# Mutating a minibinder against an XRE-family regulator

The target is a transcriptional regulator with an XRE-family HTH domain, from the Rhizobium/Agrobacterium group.

Target sequence: MIYINQYGRLGNMGQAPDCKILTPALCRAARGIVDWTQMELSERAGVSRSTVRDYEGGRHDVHRATAAQLKLALESGGVNFVDLENGKVAVCSNKE

Starting binder: MSEIEKKLIRIVKNLLGDGEIAYIELKDGLIIADIMPPDEKKGYVKAYIYVKDNKFMVYVEEQ

The two are predicted to dock like this:
Amino acid sequence: MIYINQYGRLGNMGQAPDCKILTPALCRAARGIVDWTQMELSERAGVSRSTVRDYEGGRHDVHRATAAQLKLALESGGVNFVDLENGKVAVCSNKE
Amino acid sequence: MSEIEKKLIRIVKNLLGDGEIAYIELKDGLIIADIMPPDEKKGYVKAYIYVKDNKFMVYVEEQ
Repeated sequence: MIYINQYGRLGNMGQAPDCKILTPALCRAARGIVDWTQMELSERAGVSRSTVRDYEGGRHDVHRATAAQLKLALESGGVNFVDLENGKVAVCSNKE
Repeated sequence: MSEIEKKLIRIVKNLLGDGEIAYIELKDGLIIADIMPPDEKKGYVKAYIYVKDNKFMVYVEEQ
């Protein structure tokens, strides 16, 4: 069971399996963890570079399918997205 | 600079994007950053970035 104290609320659940939500900020954070450029993310997700750029900048919403493509690509690169209490979310690396 | 520190900096730079850091603090291995997006109508992002159990963790709050 994982427990985030004082600065977060992530419980210790071993590997945290389930987050349904991608946001522009989480996308930028996850891309930093996997060390990808926006171009590399776009290639792996199968979306245009401008779609990634505009999504991450908060300028455009994307269709649910597009958000799923981005999230799946980031997960394949080595991150997990975790839902926390109070509607907050986190992203972490899968491995060292 | 260590590889961990390089990664933390990259995470902050990617979170920053085209915005500005309004506040940043390093405390006991935790980075706390208030990031102002370039369009203030979007609200700011408060980010908590740290390492736990050899994993990079990023927790964000959007206002």

All structures and binding effects here are predicted by computation, not measured in a laboratory.

## Mutant 1: I9L, V45S, Y50K

Could these mutations give the binder a tighter hold on the target?

Result: No, the predicted hold stays similar, and the starting binder remains the current lead. Serine at strand position 45 gives up valine's contact with target A25, while positions 9 and 50 make no lasting target contact. The binder shifts, and its new hydrogen bonds to the target backbone at R28 and G32 may offset its K7 leaving target I33.

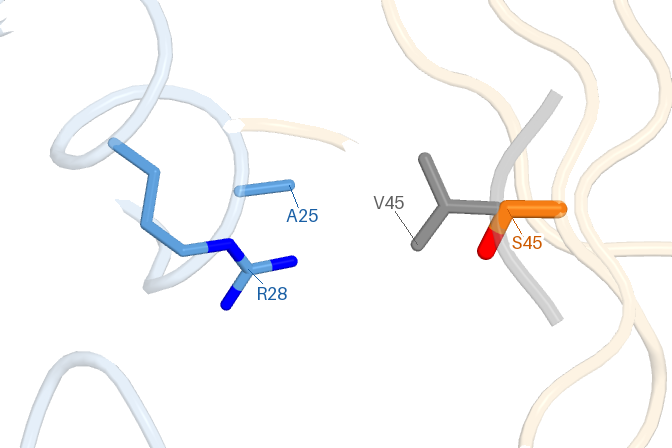
V45S near target A25 and R28, with the old side chain gray, the new one orange and target residues blue. Throughout, dashed lines are the polar contacts of just the one model drawn; some don't hold up in repeat predictions, and the text doesn't count them.

## Mutant 2: K27L, L30G, V58M

Relative to the current lead, would these mutations be expected to raise or lower binding?

Result: Lower it, most likely, so they are dropped. M58 keeps its backbone hydrogen bond with target V91, but packs against target A29 and I33 instead of A29 and V91. Positions 27 and 30 lie outside the interface, though glycine could destabilize the binder's second strand.

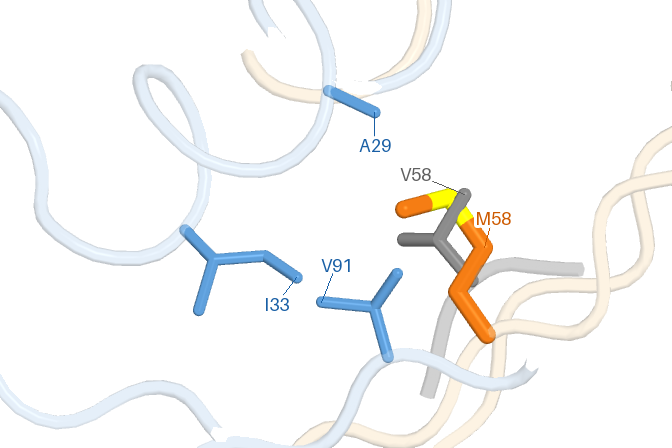
V58M beside target A29, I33 and V91.

## Mutant 3: N14T, N54G, K55R

Does this mutant gain or lose affinity for the target?

Result: It gains predicted affinity and becomes the current lead, carrying all three mutations forward. On the binder's helix, T14 touches target R31 as well as G32. G54 largely gives up target E96, while the longer R55 settles against target N94, which lysine only grazed. Broader packing may explain the gain, but no single mutation can be credited.

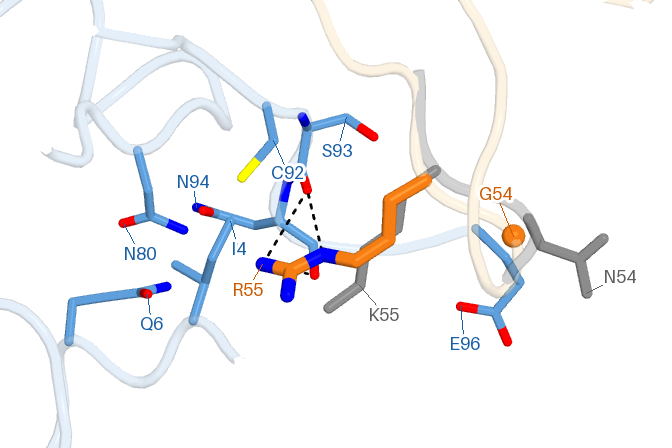
K55R and N54G near target S93, N94 and E96.

## Mutant 4: K7L, R55W, M57W

Would this mutant be a stronger or a weaker candidate for binding?

Result: Much weaker, the prediction suggests, so the lead stands. Leucine cannot make lysine's side-chain hydrogen bond to the backbone of target I33. W55 spreads over target C92 to N94, and W57 reaches beyond C92 to target I2, Y3 and V82. The binder shifts, perhaps to accommodate these bulky rings.

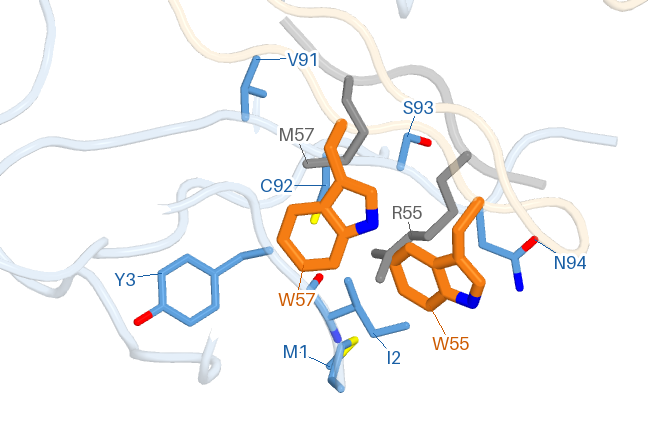
R55W and M57W among target I2, Y3, C92 and N94.

## Mutant 5: I11P, V60A, E62D

Could these changes tighten the binder's hold?

Result: No, the modelled hold is far looser. P11 touches target A29 and I33 rather than G32 and I33, and proline probably distorts the helix. A60, like valine before it, only skims the target. The binder moves, and a new salt bridge from its D62 to target R28 does not rescue it.

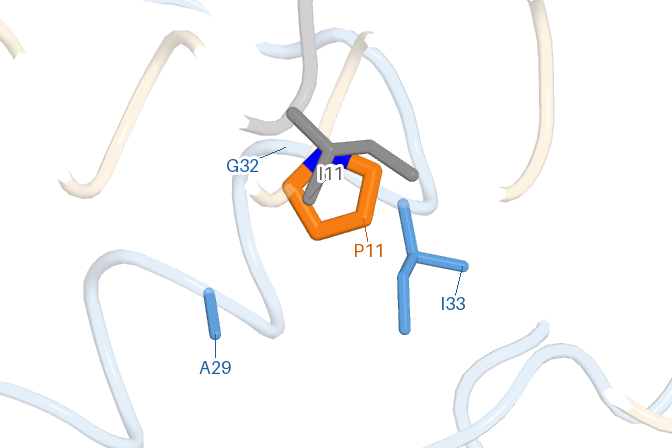
I11P beside target A29, G32 and I33.

## Mutant 6: I11V, Y59F, E62D

Should we expect binding to rise or fall against the current lead?

Result: Fall, most likely. The shorter V11 keeps target I33 but loses G32. F59 still lies against target L84 and K88 and adds I2, while D62 loses an already faint contact. Binder K7 also loses its hydrogen bond to target I33, so several small changes may add up.

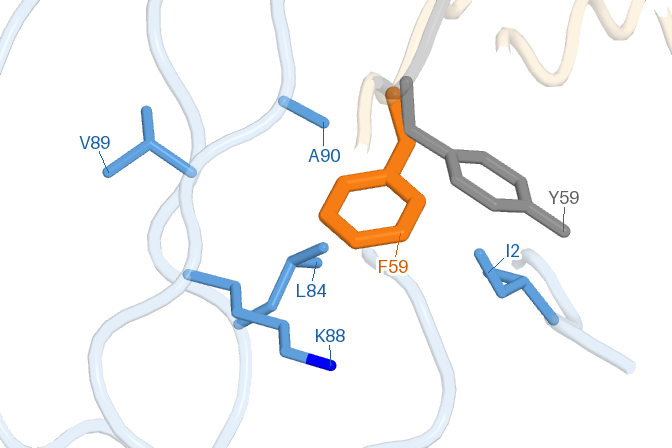
Y59F near target I2, L84 and K88.

## Mutant 7: T14F, F56M, M57L

Is affinity gained or lost with these mutations?

Result: Predicted affinity is lost. F14 touches the same target residues as threonine, R31 and G32. M56 retains the backbone hydrogen bonding to target S93 without the ring's packing, and L57 moves from target C92 to A90. Binder K7 and V58 both leave target I33, which may contribute.

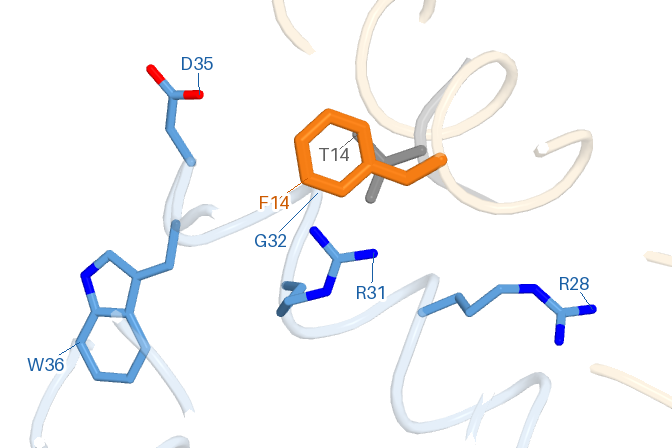
T14F beside target R31 and G32.

## Mutant 8: R55W, F56D, M57S

Would these mutations make a stronger or a weaker candidate?

Result: A far weaker one, as modelled. W55 again spans target C92 to N94, but the small S57 hardly reaches C92, and the binder shifts. D56 keeps its backbone pairing with target S93 yet brings a charge against the hydrophobic target I33, a plausible mismatch.

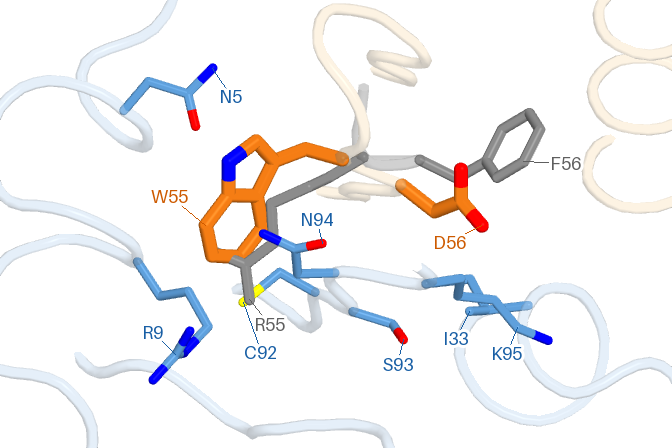
R55W and F56D near target I33, C92, S93 and N94.

## Mutant 9: R55E, M57R, V58A

Could this mutant hold the target more tightly?

Result: No, its predicted hold is much looser. It has no reliable placement on the target, so its contacts are unknown. In the lead, M57 rests on target C92 and V58 on target A29 and I33. Adding charge and removing bulk there may undo that nonpolar fit, while R55E reverses the charge beside target N94.

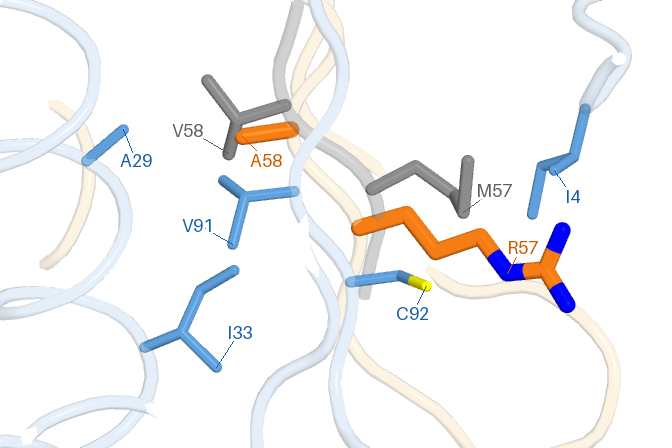
V58A and M57R with target A29, I33, V91 and C92.

## Mutant 10: I4V, V12L, F56Y

Compared with the current lead, are these mutations expected to raise or lower binding?

Result: Raise it, most likely, and all three are carried into the new lead. Y56 preserves phenylalanine's packing and backbone hydrogen bonding with target S93. Helix positions 4 and 12 have no stable target contact before or after, and binder I11 loses target G32. The contacts do not explain this gain.

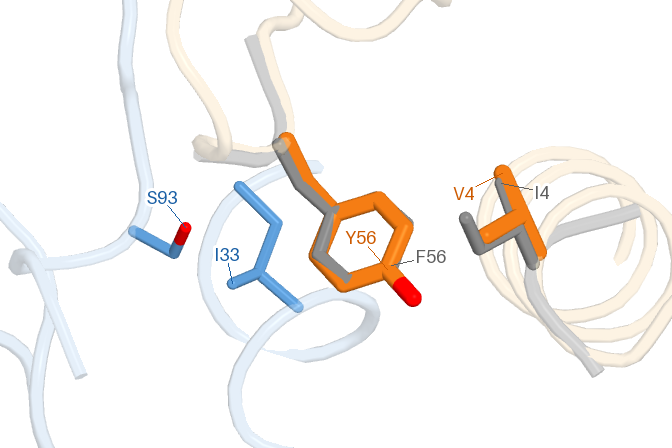
F56Y and I4V with target I33 and S93.

## Mutant 11: D39M, Y56R, V58K

Does affinity go up or down in this mutant?

Result: Computed affinity drops sharply, and no dependable bound arrangement emerges. The lead's D39 only brushes the target loop from G57 to R59. A likelier cause is the charge added at binder positions 56 and 58, especially where valine met the nonpolar target A29 and I33.

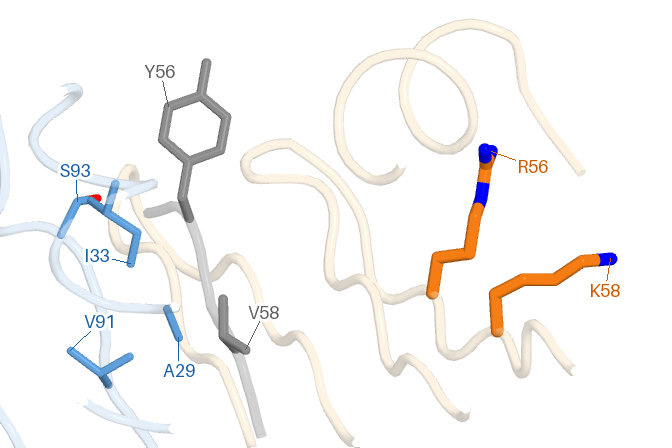
V58K and Y56R, overlaid on the earlier design's pose, with target A29, I33, V91 and S93.

## Mutant 12: T14N, V58F, E61D

Is this a stronger or a weaker candidate for binding?

Result: Much weaker, by prediction, with its position on the target uncertain. Phenylalanine may be too large for valine's place against target A29 and I33. The shorter D61 could also strain the salt bridge to target K88, and N14 may forfeit threonine's contact with target R31.

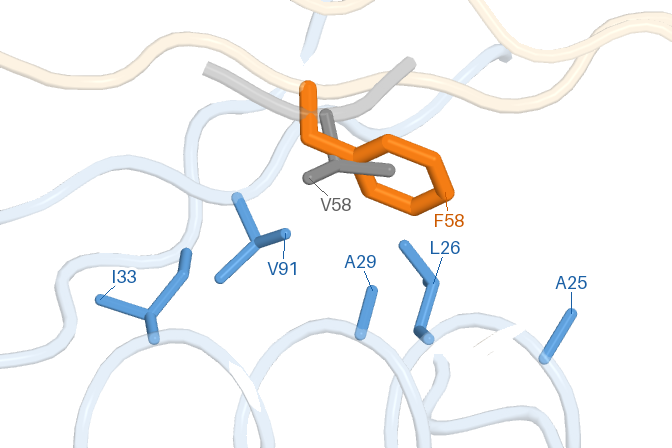
V58F with target L26, A29, I33 and V91.

## Mutant 13: P38K, V45T, M57I

Could these mutations give a tighter hold?

Result: No, the computed hold is about the same, so they are not kept. I57 rests on target C92 as methionine does, suggesting that another aliphatic side chain can serve. T45 loses target A25, and K38 loses proline's faint touch on target G57, with no evident net cost.

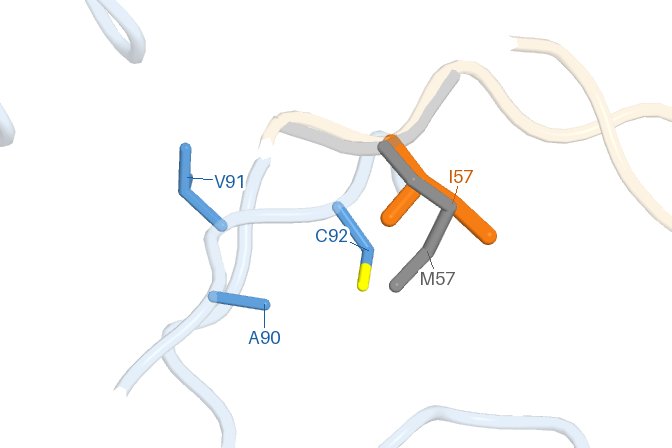
M57I beside target A90, V91 and C92.

## Mutant 14: I11H, D39Q, V58I

Would binding be expected to rise or fall relative to the current lead?

Result: Fall steeply, most likely, and the binder cannot be placed with confidence. In the lead, I11 and V58 both press on target I33, whereas D39 is peripheral. A polar histidine and a larger isoleucine may together spoil that shared hydrophobic patch.

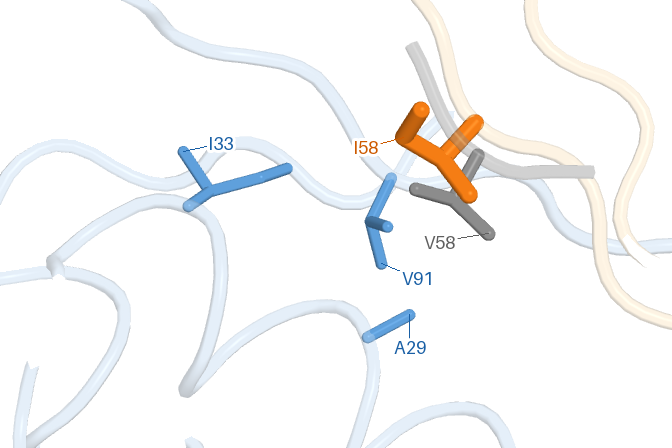
V58I with target A29, I33 and V91.

## Mutant 15: K7L, V60Y, E61D

Does this combination gain or lose affinity?

Result: It loses a great deal of predicted affinity. Y60 keeps target L26 and adds packing on target A25 and V89, with hydrogen bonds to T23 and the V89 backbone. However, L7 lets go of target I33, and D61 touches target K88 without glutamate's salt bridge. These losses may outweigh the added contacts.

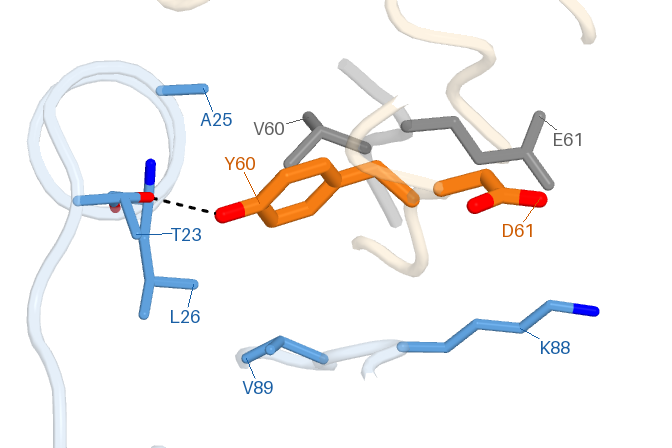
V60Y and E61D near target T23, L26, K88 and V89.

## Mutant 16: L15W, Y59F, E62T

Would this mutant make a stronger or a weaker binder?

Result: A far weaker one is predicted. W15 keeps leucine's contacts with target A25 and A29 and adds packing on R28, but its bulk may crowd that helix. F59 lacks tyrosine's hydroxyl and loses the hydrogen bond to target K88. T62 gives up only marginal contact.

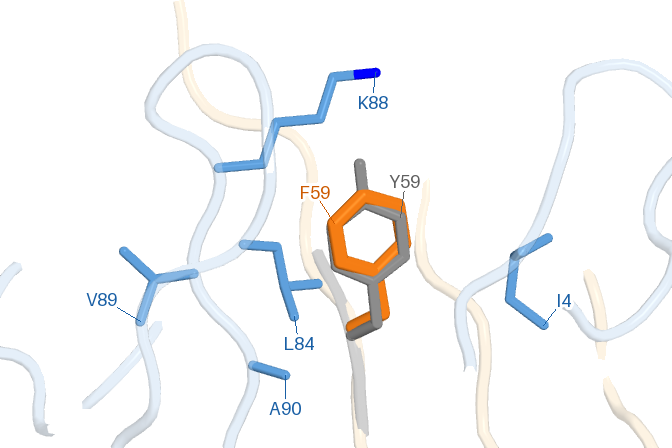
Y59F near target I4, L84 and K88, with the old binder overlaid on the new pose.

## Mutant 17: R10E, I11T, V60E

Could the binder grip more tightly with these mutations?

Result: No, the predicted grip is far looser, with no trustworthy bound structure. T11 and E60 put polar groups where the lead meets the hydrophobic target I33 and L26, probably a poor match. E10 may also repel target D35, which arginine lightly touches.

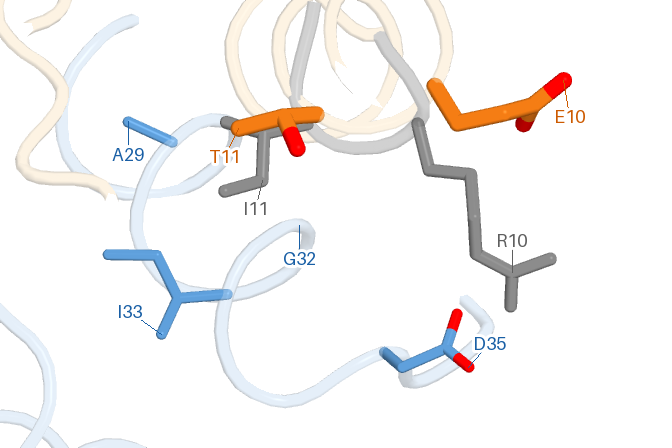
I11T and R10E, overlaid on the earlier design's pose, with target G32, I33 and D35.

## Mutant 18: K7F, T14L, E61W

Should these mutations raise or lower binding against the current lead?

Result: Lower it greatly, according to the prediction. F7 and W61 still touch target I33 and K88, respectively, but lose the hydrogen bond and the salt bridge. The binder shifts, and its L14 moves from target R31 and G32 to R28. Aromatic packing seems a poor substitute for those polar links.

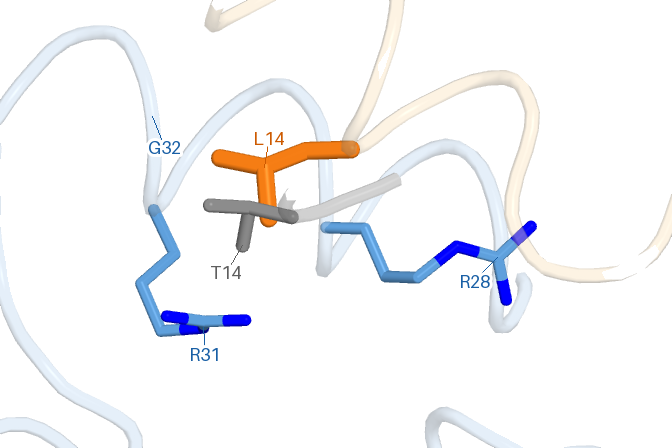
T14L near target R28, R31 and G32.

## The final design

The best design is mutant 10, which carries I4V, V12L, N14T, N54G, K55R and F56Y. It is predicted to bind far better than the start, with a confidently modelled interface.

Final sequence: MSEVEKKLIRILKTLLGDGEIAYIELKDGLIIADIMPPDEKKGYVKAYIYVKDGRYMVYVEEQ

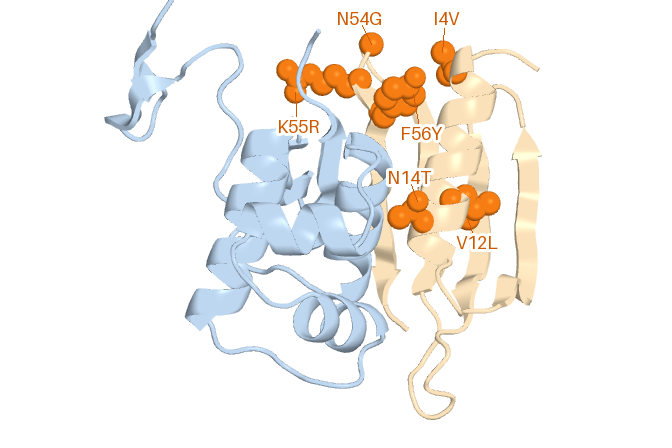
The final complex, with the target pale blue, the binder pale orange and side chains that differ from the start as orange spheres.

## What this target wants from a binder

The predictions favor a binder strand whose backbone pairs with target S93 and V91 through positions 56 and 58, alongside a helix covering the target from A25 to I33. Because mutations always come in groups, individual preferences are inferences.

At the hydrophobic center, they favor binder V58, I11 and L15 against target A25, A29 and I33. Every mutant that alters one of these fares worse. Along the strand, they favor tyrosine or phenylalanine at 56, methionine or isoleucine at 57 against target C92, and valine at 60 against target L26.

Around that center, they favor polar side chains: binder K7 bonding to the target I33 backbone, Y59 and E61 engaging target K88, T14 beside target R31, and R55 near target N94 and K95. Binder position 45 appears to tolerate small polar residues.

The predictions disfavor charged or polar groups in the hydrophobic center, proline in the helix, a resized side chain at 58, and extra bulky rings that add contact while displacing the binder or its polar links.